The target is a NIF system FeS cluster assembly NifU N-terminal domain-containing protein from unclassified Desulfobacteraceae.

Target sequence: MCLADGYGRVTGSCGDTVEIFLRFEKGKVKQASFQTDGCGSSTVCGSFAAELALGRTPDELTDITGETILEILGGLPEEDRHCAFLAADALQESLHNFMTRGKGKHQNSQL

Starting minibinder sequence: SESLKEMRKEFAEELLEFLKERGLKNVTAEPIRRDDNSLTIYLKSGDNRYEFSYEDGEVHIRELED

In silico complex, binder last:
Amino acid sequence: MCLADGYGRVTGSCGDTVEIFLRFEKGKVKQASFQTDGCGSSTVCGSFAAELALGRTPDELTDITGETILEILGGLPEEDRHCAFLAADALQESLHNFMTRGKGKHQNSQL
Amino acid sequence: SESLKEMRKEFAEELLEFLKERGLKNVTAEPIRRDDNSLTIYLKSGDNRYEFSYEDGEVHIRELED
Repeated sequence: MCLADGYGRVTGSCGDTVEIFLRFEKGKVKQASFQTDGCGSSTVCGSFAAELALGRTPDELTDITGETILEILGGLPEEDRHCAFLAADALQESLHNFMTRGKGKHQNSQL
Repeated sequence: SESLKEMRKEFAEELLEFLKERGLKNVTAEPIRRDDNSLTIYLKSGDNRYEFSYEDGEVHIRELED
């Protein structure tokens, strides 16, 4: 059961898909999780994207890039580097979804 | 802190090998948990759930019930 405040799904040219789910509390990420149908590198990068997201505000989340993930890991083999950017893109999409759903929910908050 | 960076890199390498060897796909996971000397991740792939942890160069894998 997925009760996410923000959801992002990005499929790379490699065919791998990363999904990131964010839950916010008081303007900060309270929970983050991910799913991927990709290789192990997508799983590793997704897991660190989720870890980096915890406790951050939306503004702070915009700072998480593929380079951010690569720097935390100390680098990745060249064939795996794209997975860091894929995970970061999914995170940014989840943030975007949260920001637009929040605006829509404010307009439809009667539900 | 510098040992944490090295531990993260080794954890990532070992986790990648585990995932490749098992051929796990459609993985869902919680954020990585960190203790002073270890990193742990809980993974779900299909009906299988795993606890993958790394401590002092050792990998511990436990297949969880359910």

Nothing here has been assayed, and every structure and effect on binding is a model's prediction.

The first mutant carries R34V, which is predicted to be an affinity-neutral change. R34, on the binder's first strand, forms a salt bridge with the target's E51, whereas valine simply rests against that glutamate. The charge pair appears dispensable in this setting, and the starting design remains the baseline.

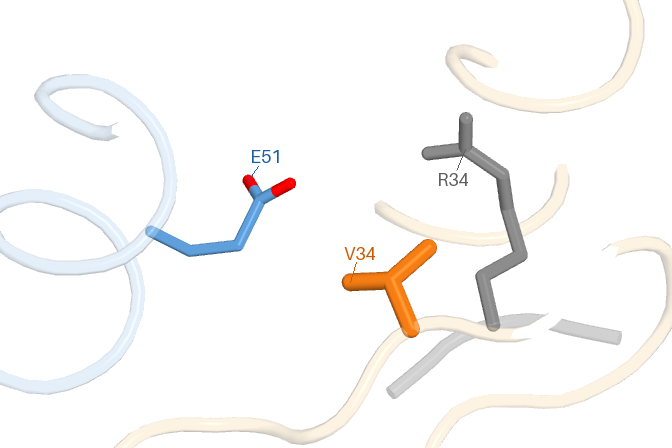
R34V is shown beside the target's E51, with the old side chain in gray, the new one in orange and target residues in blue. In every panel, a dashed line is a polar contact in that particular model; the discussion ignores those that don't recur across predictions.

Under P31V, the predicted affinity moves sharply upward. P31, on the same strand, only grazes the target's A32, A50 and L54. Valine makes a backbone hydrogen bond with A32 and settles against A50, E51 and L54. Proline lacks an amide hydrogen, so the gain plausibly comes from a strand that pairs more fully with the target's, helped by a branched side chain suited to sheets. Nearby, the binder's E30 reaches target S33 and its R34 hydrogen-bonds to the backbone of target L54, although its I32 leaves target S47 and F48. This mutant becomes the baseline.

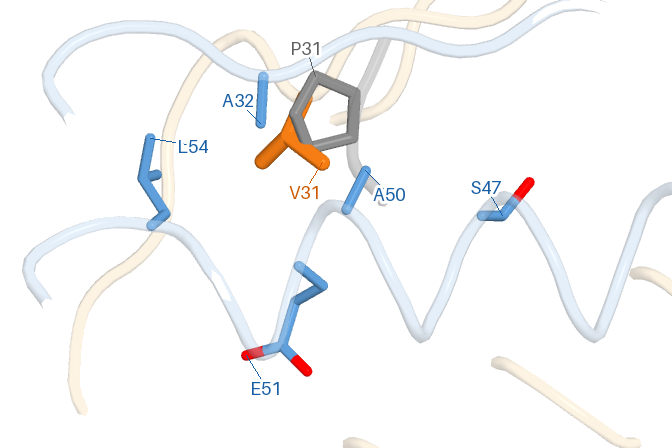
P31V is shown with the target's A32, S47, A50, E51 and L54.

Were the binder to take on R8L, the expected result would be a large loss of binding. R8, in the first helix, lies against the target's F48 and I72 and forms a salt bridge with E51. Leucine touches the same residues without the charge pair, and the binder's L39 and R34 lose their links to target F48 and L54, respectively. A purely nonpolar side chain may be ill suited to a site bordered by a carboxylate. R8 is kept.

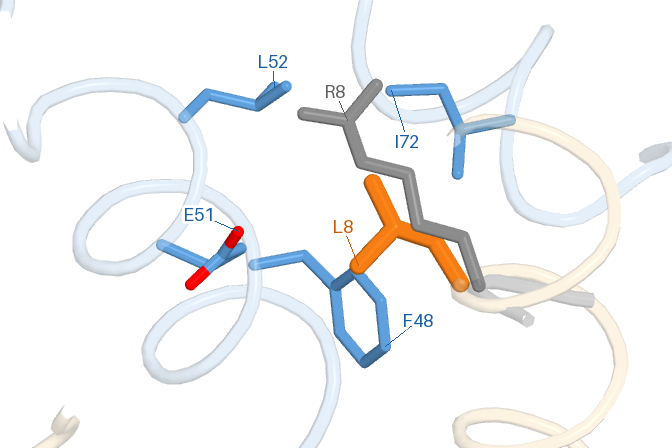
R8L is shown with the target's F48, E51, L52 and I72.

The computed binding outlook for R8I is strongly negative. Isoleucine also keeps contact with the target's F48, E51 and I72 while giving up the salt bridge, this time without disturbing other contacts. Its branching near the backbone is less suited to a helix, but the similar result with leucine suggests that the shared problem is the loss of a flexible, polar-ended side chain. The baseline stands.

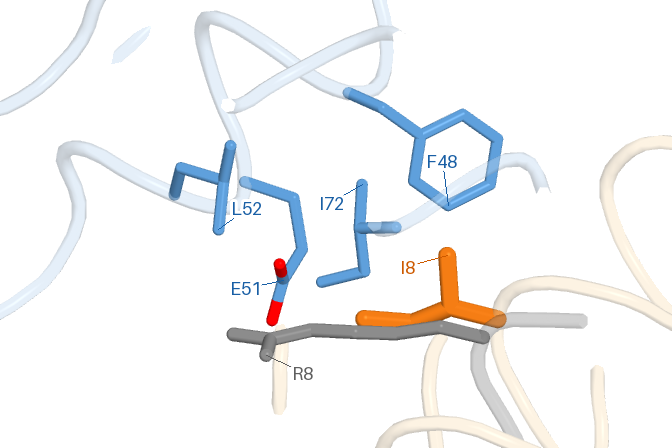
R8I is shown with the target's F48, E51, L52 and I72.

The mutant combining K25R and V31P is predicted to bind far less strongly than the baseline. In a binder loop, K25 brushes the target's G38, and arginine finds no lasting partner. Restoring proline at position 31 removes the backbone bond to target A32 and the packing on A50, E51 and L54, and the neighboring contacts revert as well. The reversal is the likelier cause, given the earlier effect of P31V alone, though this mutant does not separate the changes. Neither is retained.

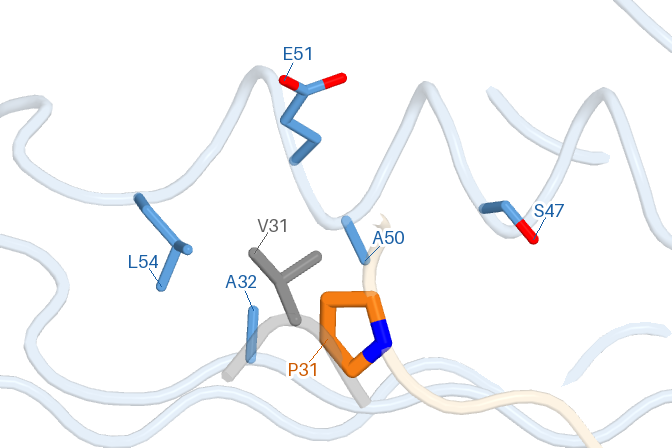
V31P is shown with the target's A32, S47, A50, E51 and L54.

In the modelled complex, F11Y is an affinity-reducing change. Both rings lie against the target's F48 from the binder's first helix. Meanwhile the binder's R34 loses its hold on target E51 and L54, and its neighbor R33 bonds to their backbones instead. The added hydroxyl may be awkward to accommodate here, but the contacts do not clearly explain the loss. F11 stays.

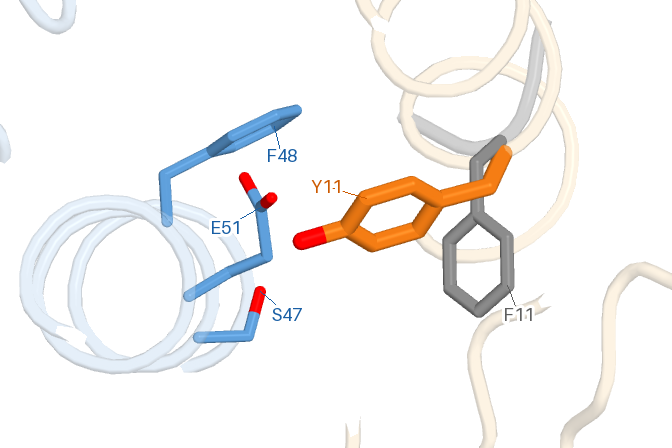
F11Y is shown with the target's S47, F48 and E51.

With A29G, the computed affinity rises substantially. A29, on the binder's first strand, both touches the target's F34 and forms a backbone hydrogen bond with it. Glycine keeps the bond, and L43 of the binder's second strand now reaches F34. Although glycine usually weakens a strand, removing the methyl group may let the aromatic ring nestle more closely into the binder. The new baseline carries P31V and A29G.

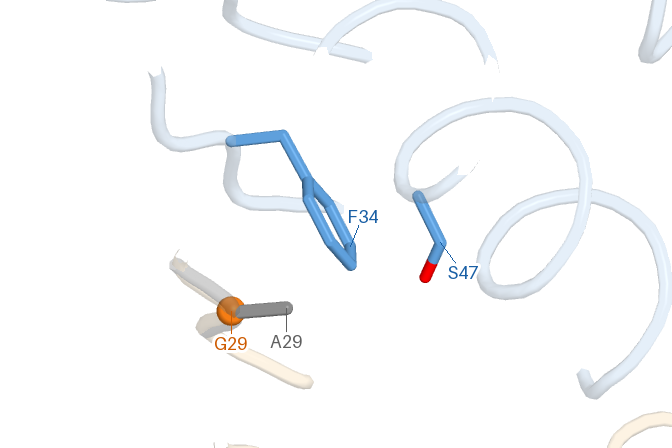
A29G is shown with the target's F34 and S47.

Introducing E30P is expected to cause a large loss of binding. E30 lies against the target's S33, whereas proline makes only glancing contact with A32 and S33. The binder's T28 gains packing on target Q35, apparently without compensating. Position 30 lies between residues that bond to the target's backbone, and proline probably distorts this paired stretch. The change is discarded.

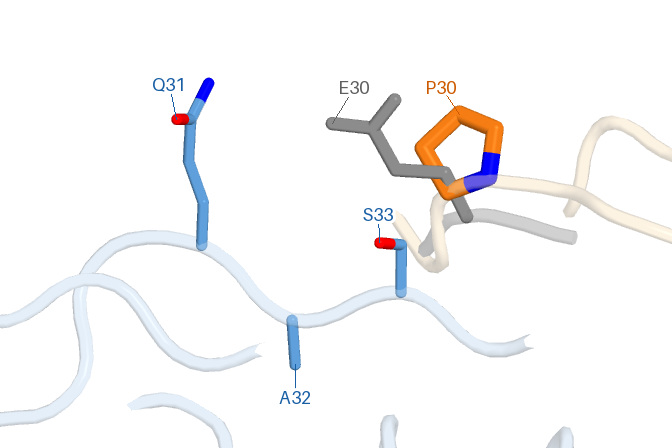
E30P is shown with the target's Q31, A32 and S33.

For R8E together with N26D, the predicted binding outlook is neutral. Glutamate at binder position 8 still lies against the target's F48, E51 and I72, despite bringing a like charge close to E51. In the binder's loop, N26 rests on target D37, while aspartate scarcely reaches T36 and D37. This argues against the salt bridge being essential: position 8 may need polarity more than a positive charge. The paired changes could mask each other, however, and the baseline is unchanged.

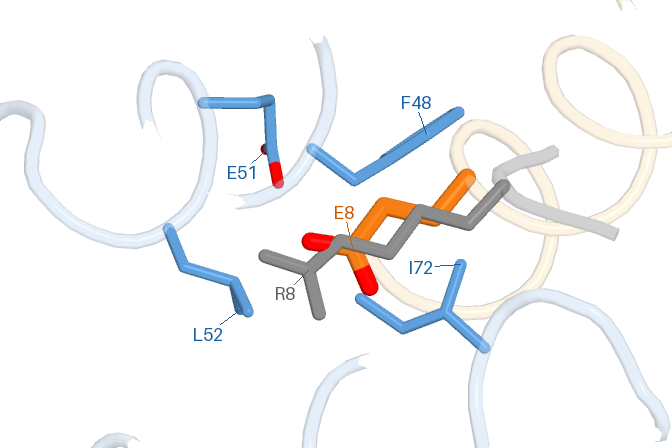
R8E is shown with the target's F48, E51, L52 and I72.

The L15G mutant is modelled to bind much more weakly than the baseline. L15, in the binder's first helix, covers the target's V44, which glycine can hardly reach. The change probably leaves a hydrophobic gap and may also loosen the helix, so it is not adopted.

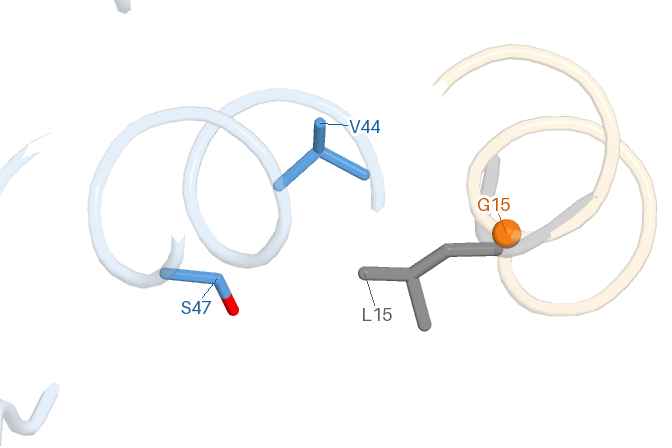
L15G is shown with the target's V44 and S47.

V27N is computed to be an affinity-neutral change. On the binder's first strand, asparagine preserves valine's backbone bond to target T36 and its packing on T43, and adds a hydrogen bond to T43. The binder's K25 and N26 engage the target's loop around G38, but its R34 disengages from target E51 and L54. These gains and losses may cancel, and V27 is retained.

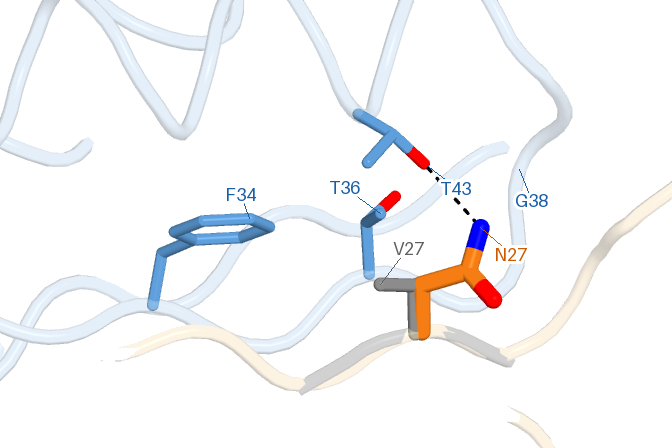
V27N is shown with the target's F34, T36, G38 and T43.

Under L15M and T28S together, the predicted affinity moves upward. Methionine keeps leucine's hydrophobic contact with the target's V44. On the binder's first strand, T28 hydrogen-bonds to target Q35, whereas serine lies against Q110 and L111 at the target's C-terminus. The binder's Y42 and K44 also meet L111, and K44 bonds to the backbone of Q110. Engaging this tail may explain the improvement, but neither change can be credited alone. Both enter the baseline.

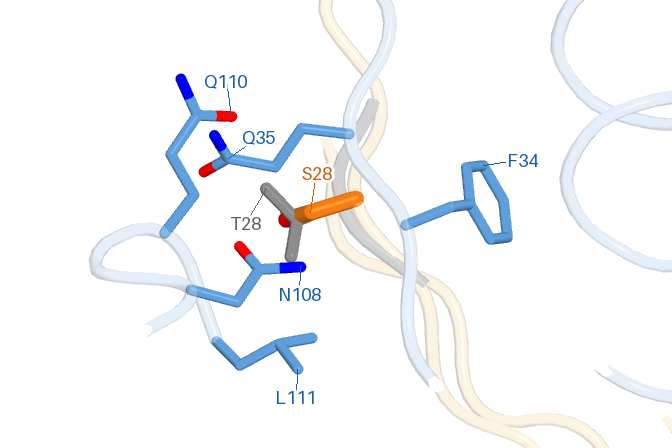
T28S is shown with the target's F34, Q35, N108, Q110 and L111.

Were the binder to adopt E13D, essentially no change in binding would be expected. E13, in the first helix, has no stable contact with the target, and the shorter aspartate only skims its L73. The binder's K9 gains contact with target L73 and G74, but this region seems peripheral, and the baseline stays as it is.

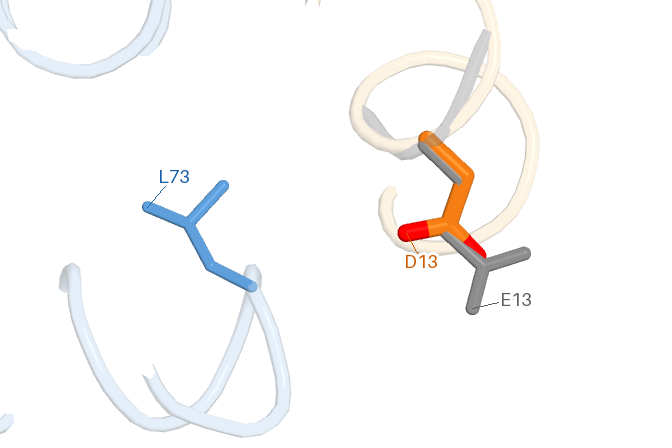
E13D is shown with the target's L73.

The modelled binding outlook for K9R is neutral. From the same helix, lysine just reaches the target's I72, while arginine hydrogen-bonds to that residue's backbone and lies along L73 and G74. A bond at the rim competes with water and restrains a flexible side chain, which may explain why it brings no evident benefit. K9 is kept.

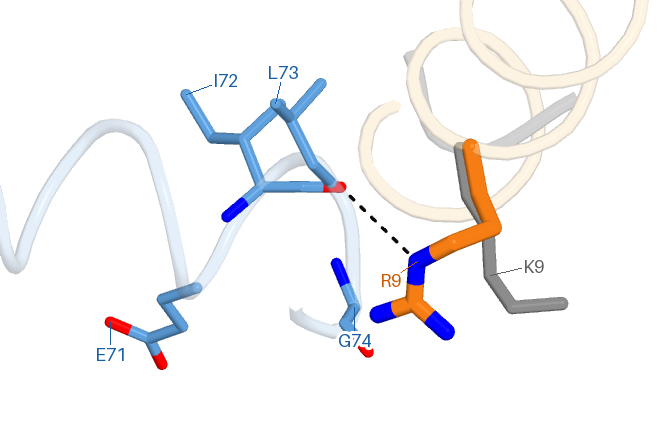
K9R is shown with the target's E71, I72, L73 and G74.

With K25R alone, the binder is predicted to bind about as strongly as the baseline. The loop lysine lightly touches the target's D37 and G38, and arginine bonds to the backbone of D37 and rests on G38. The change is not carried forward, but its neutrality supports attributing the earlier double mutant's loss to V31P.

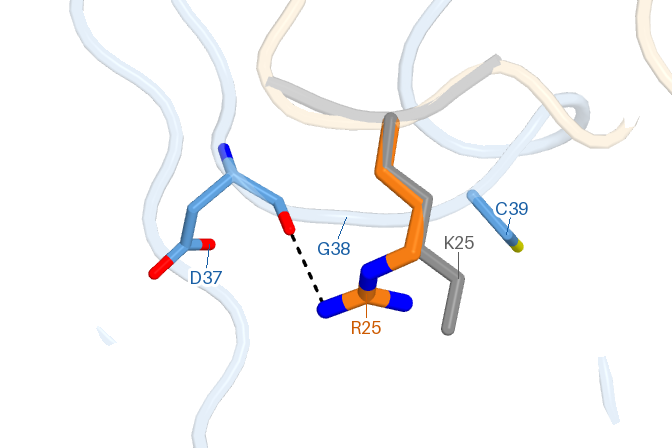
K25R is shown with the target's D37, G38 and C39.

For the binder in complex with the target, L16Q is predicted to leave affinity about the same. L16, in the first helix, contacts the target's G40 and V44, and glutamine keeps only the contact with V44. Its methylene groups may supply enough packing while the amide faces solvent. L16 remains.

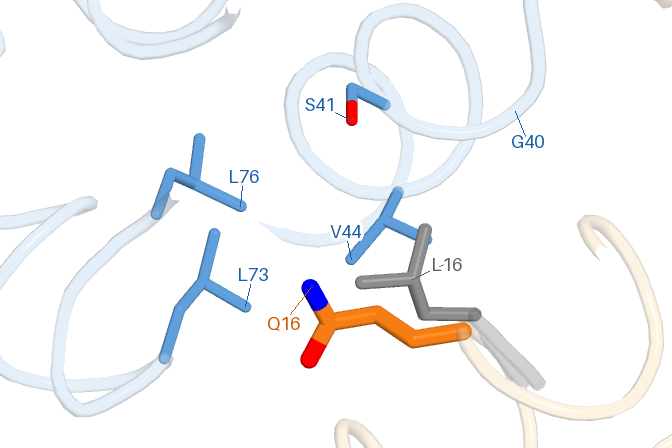
L16Q is shown with the target's G40, S41, V44, L73 and L76.

The best design overall combines L15M, T28S, A29G and P31V. It is predicted to bind far better than the starting design, with a confidently modelled interface.

Final sequence: SESLKEMRKEFAEEMLEFLKERGLKNVSGEVIRRDDNSLTIYLKSGDNRYEFSYEDGEVHIRELED

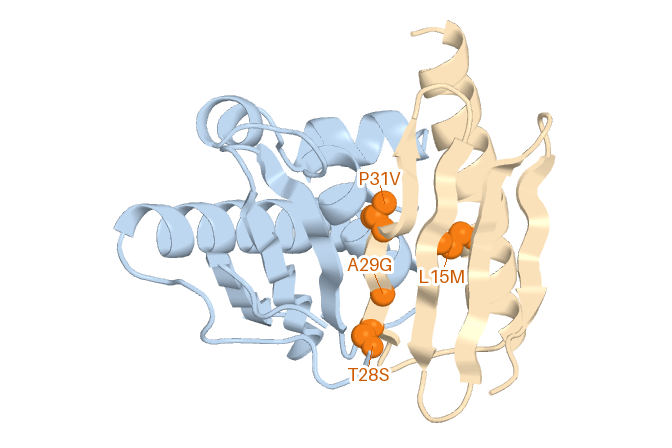
The whole final complex is shown with the target in pale blue, the binder in pale orange and the side chains that differ from the start as orange spheres.

The predictions favor a binder whose strand pairs with the target's, through backbone bonds from positions 27, 29 and 31 to target T36, F34 and A32. Position 31 benefits from valine against target A50, E51 and L54, and position 29 from glycine, which appears to make room for target F34 to meet binder L43. On the helix, they favor leucine or methionine at position 15 over target V44, phenylalanine at 11 against target F48, and a flexible, polar-ended side chain at 8, with arginine the best supported. Contact with the target's C-terminal tail may also help, although S28 was only assessed alongside M15.

The changes to avoid, on these predictions, are proline at binder position 30 or 31, glycine at 15, leucine or isoleucine at 8, and tyrosine at 11. Positions 13, 16 and 34 tolerate the replacements tried, and extra hydrogen bonds from 9, 25 or 27 bring no clear computed gain.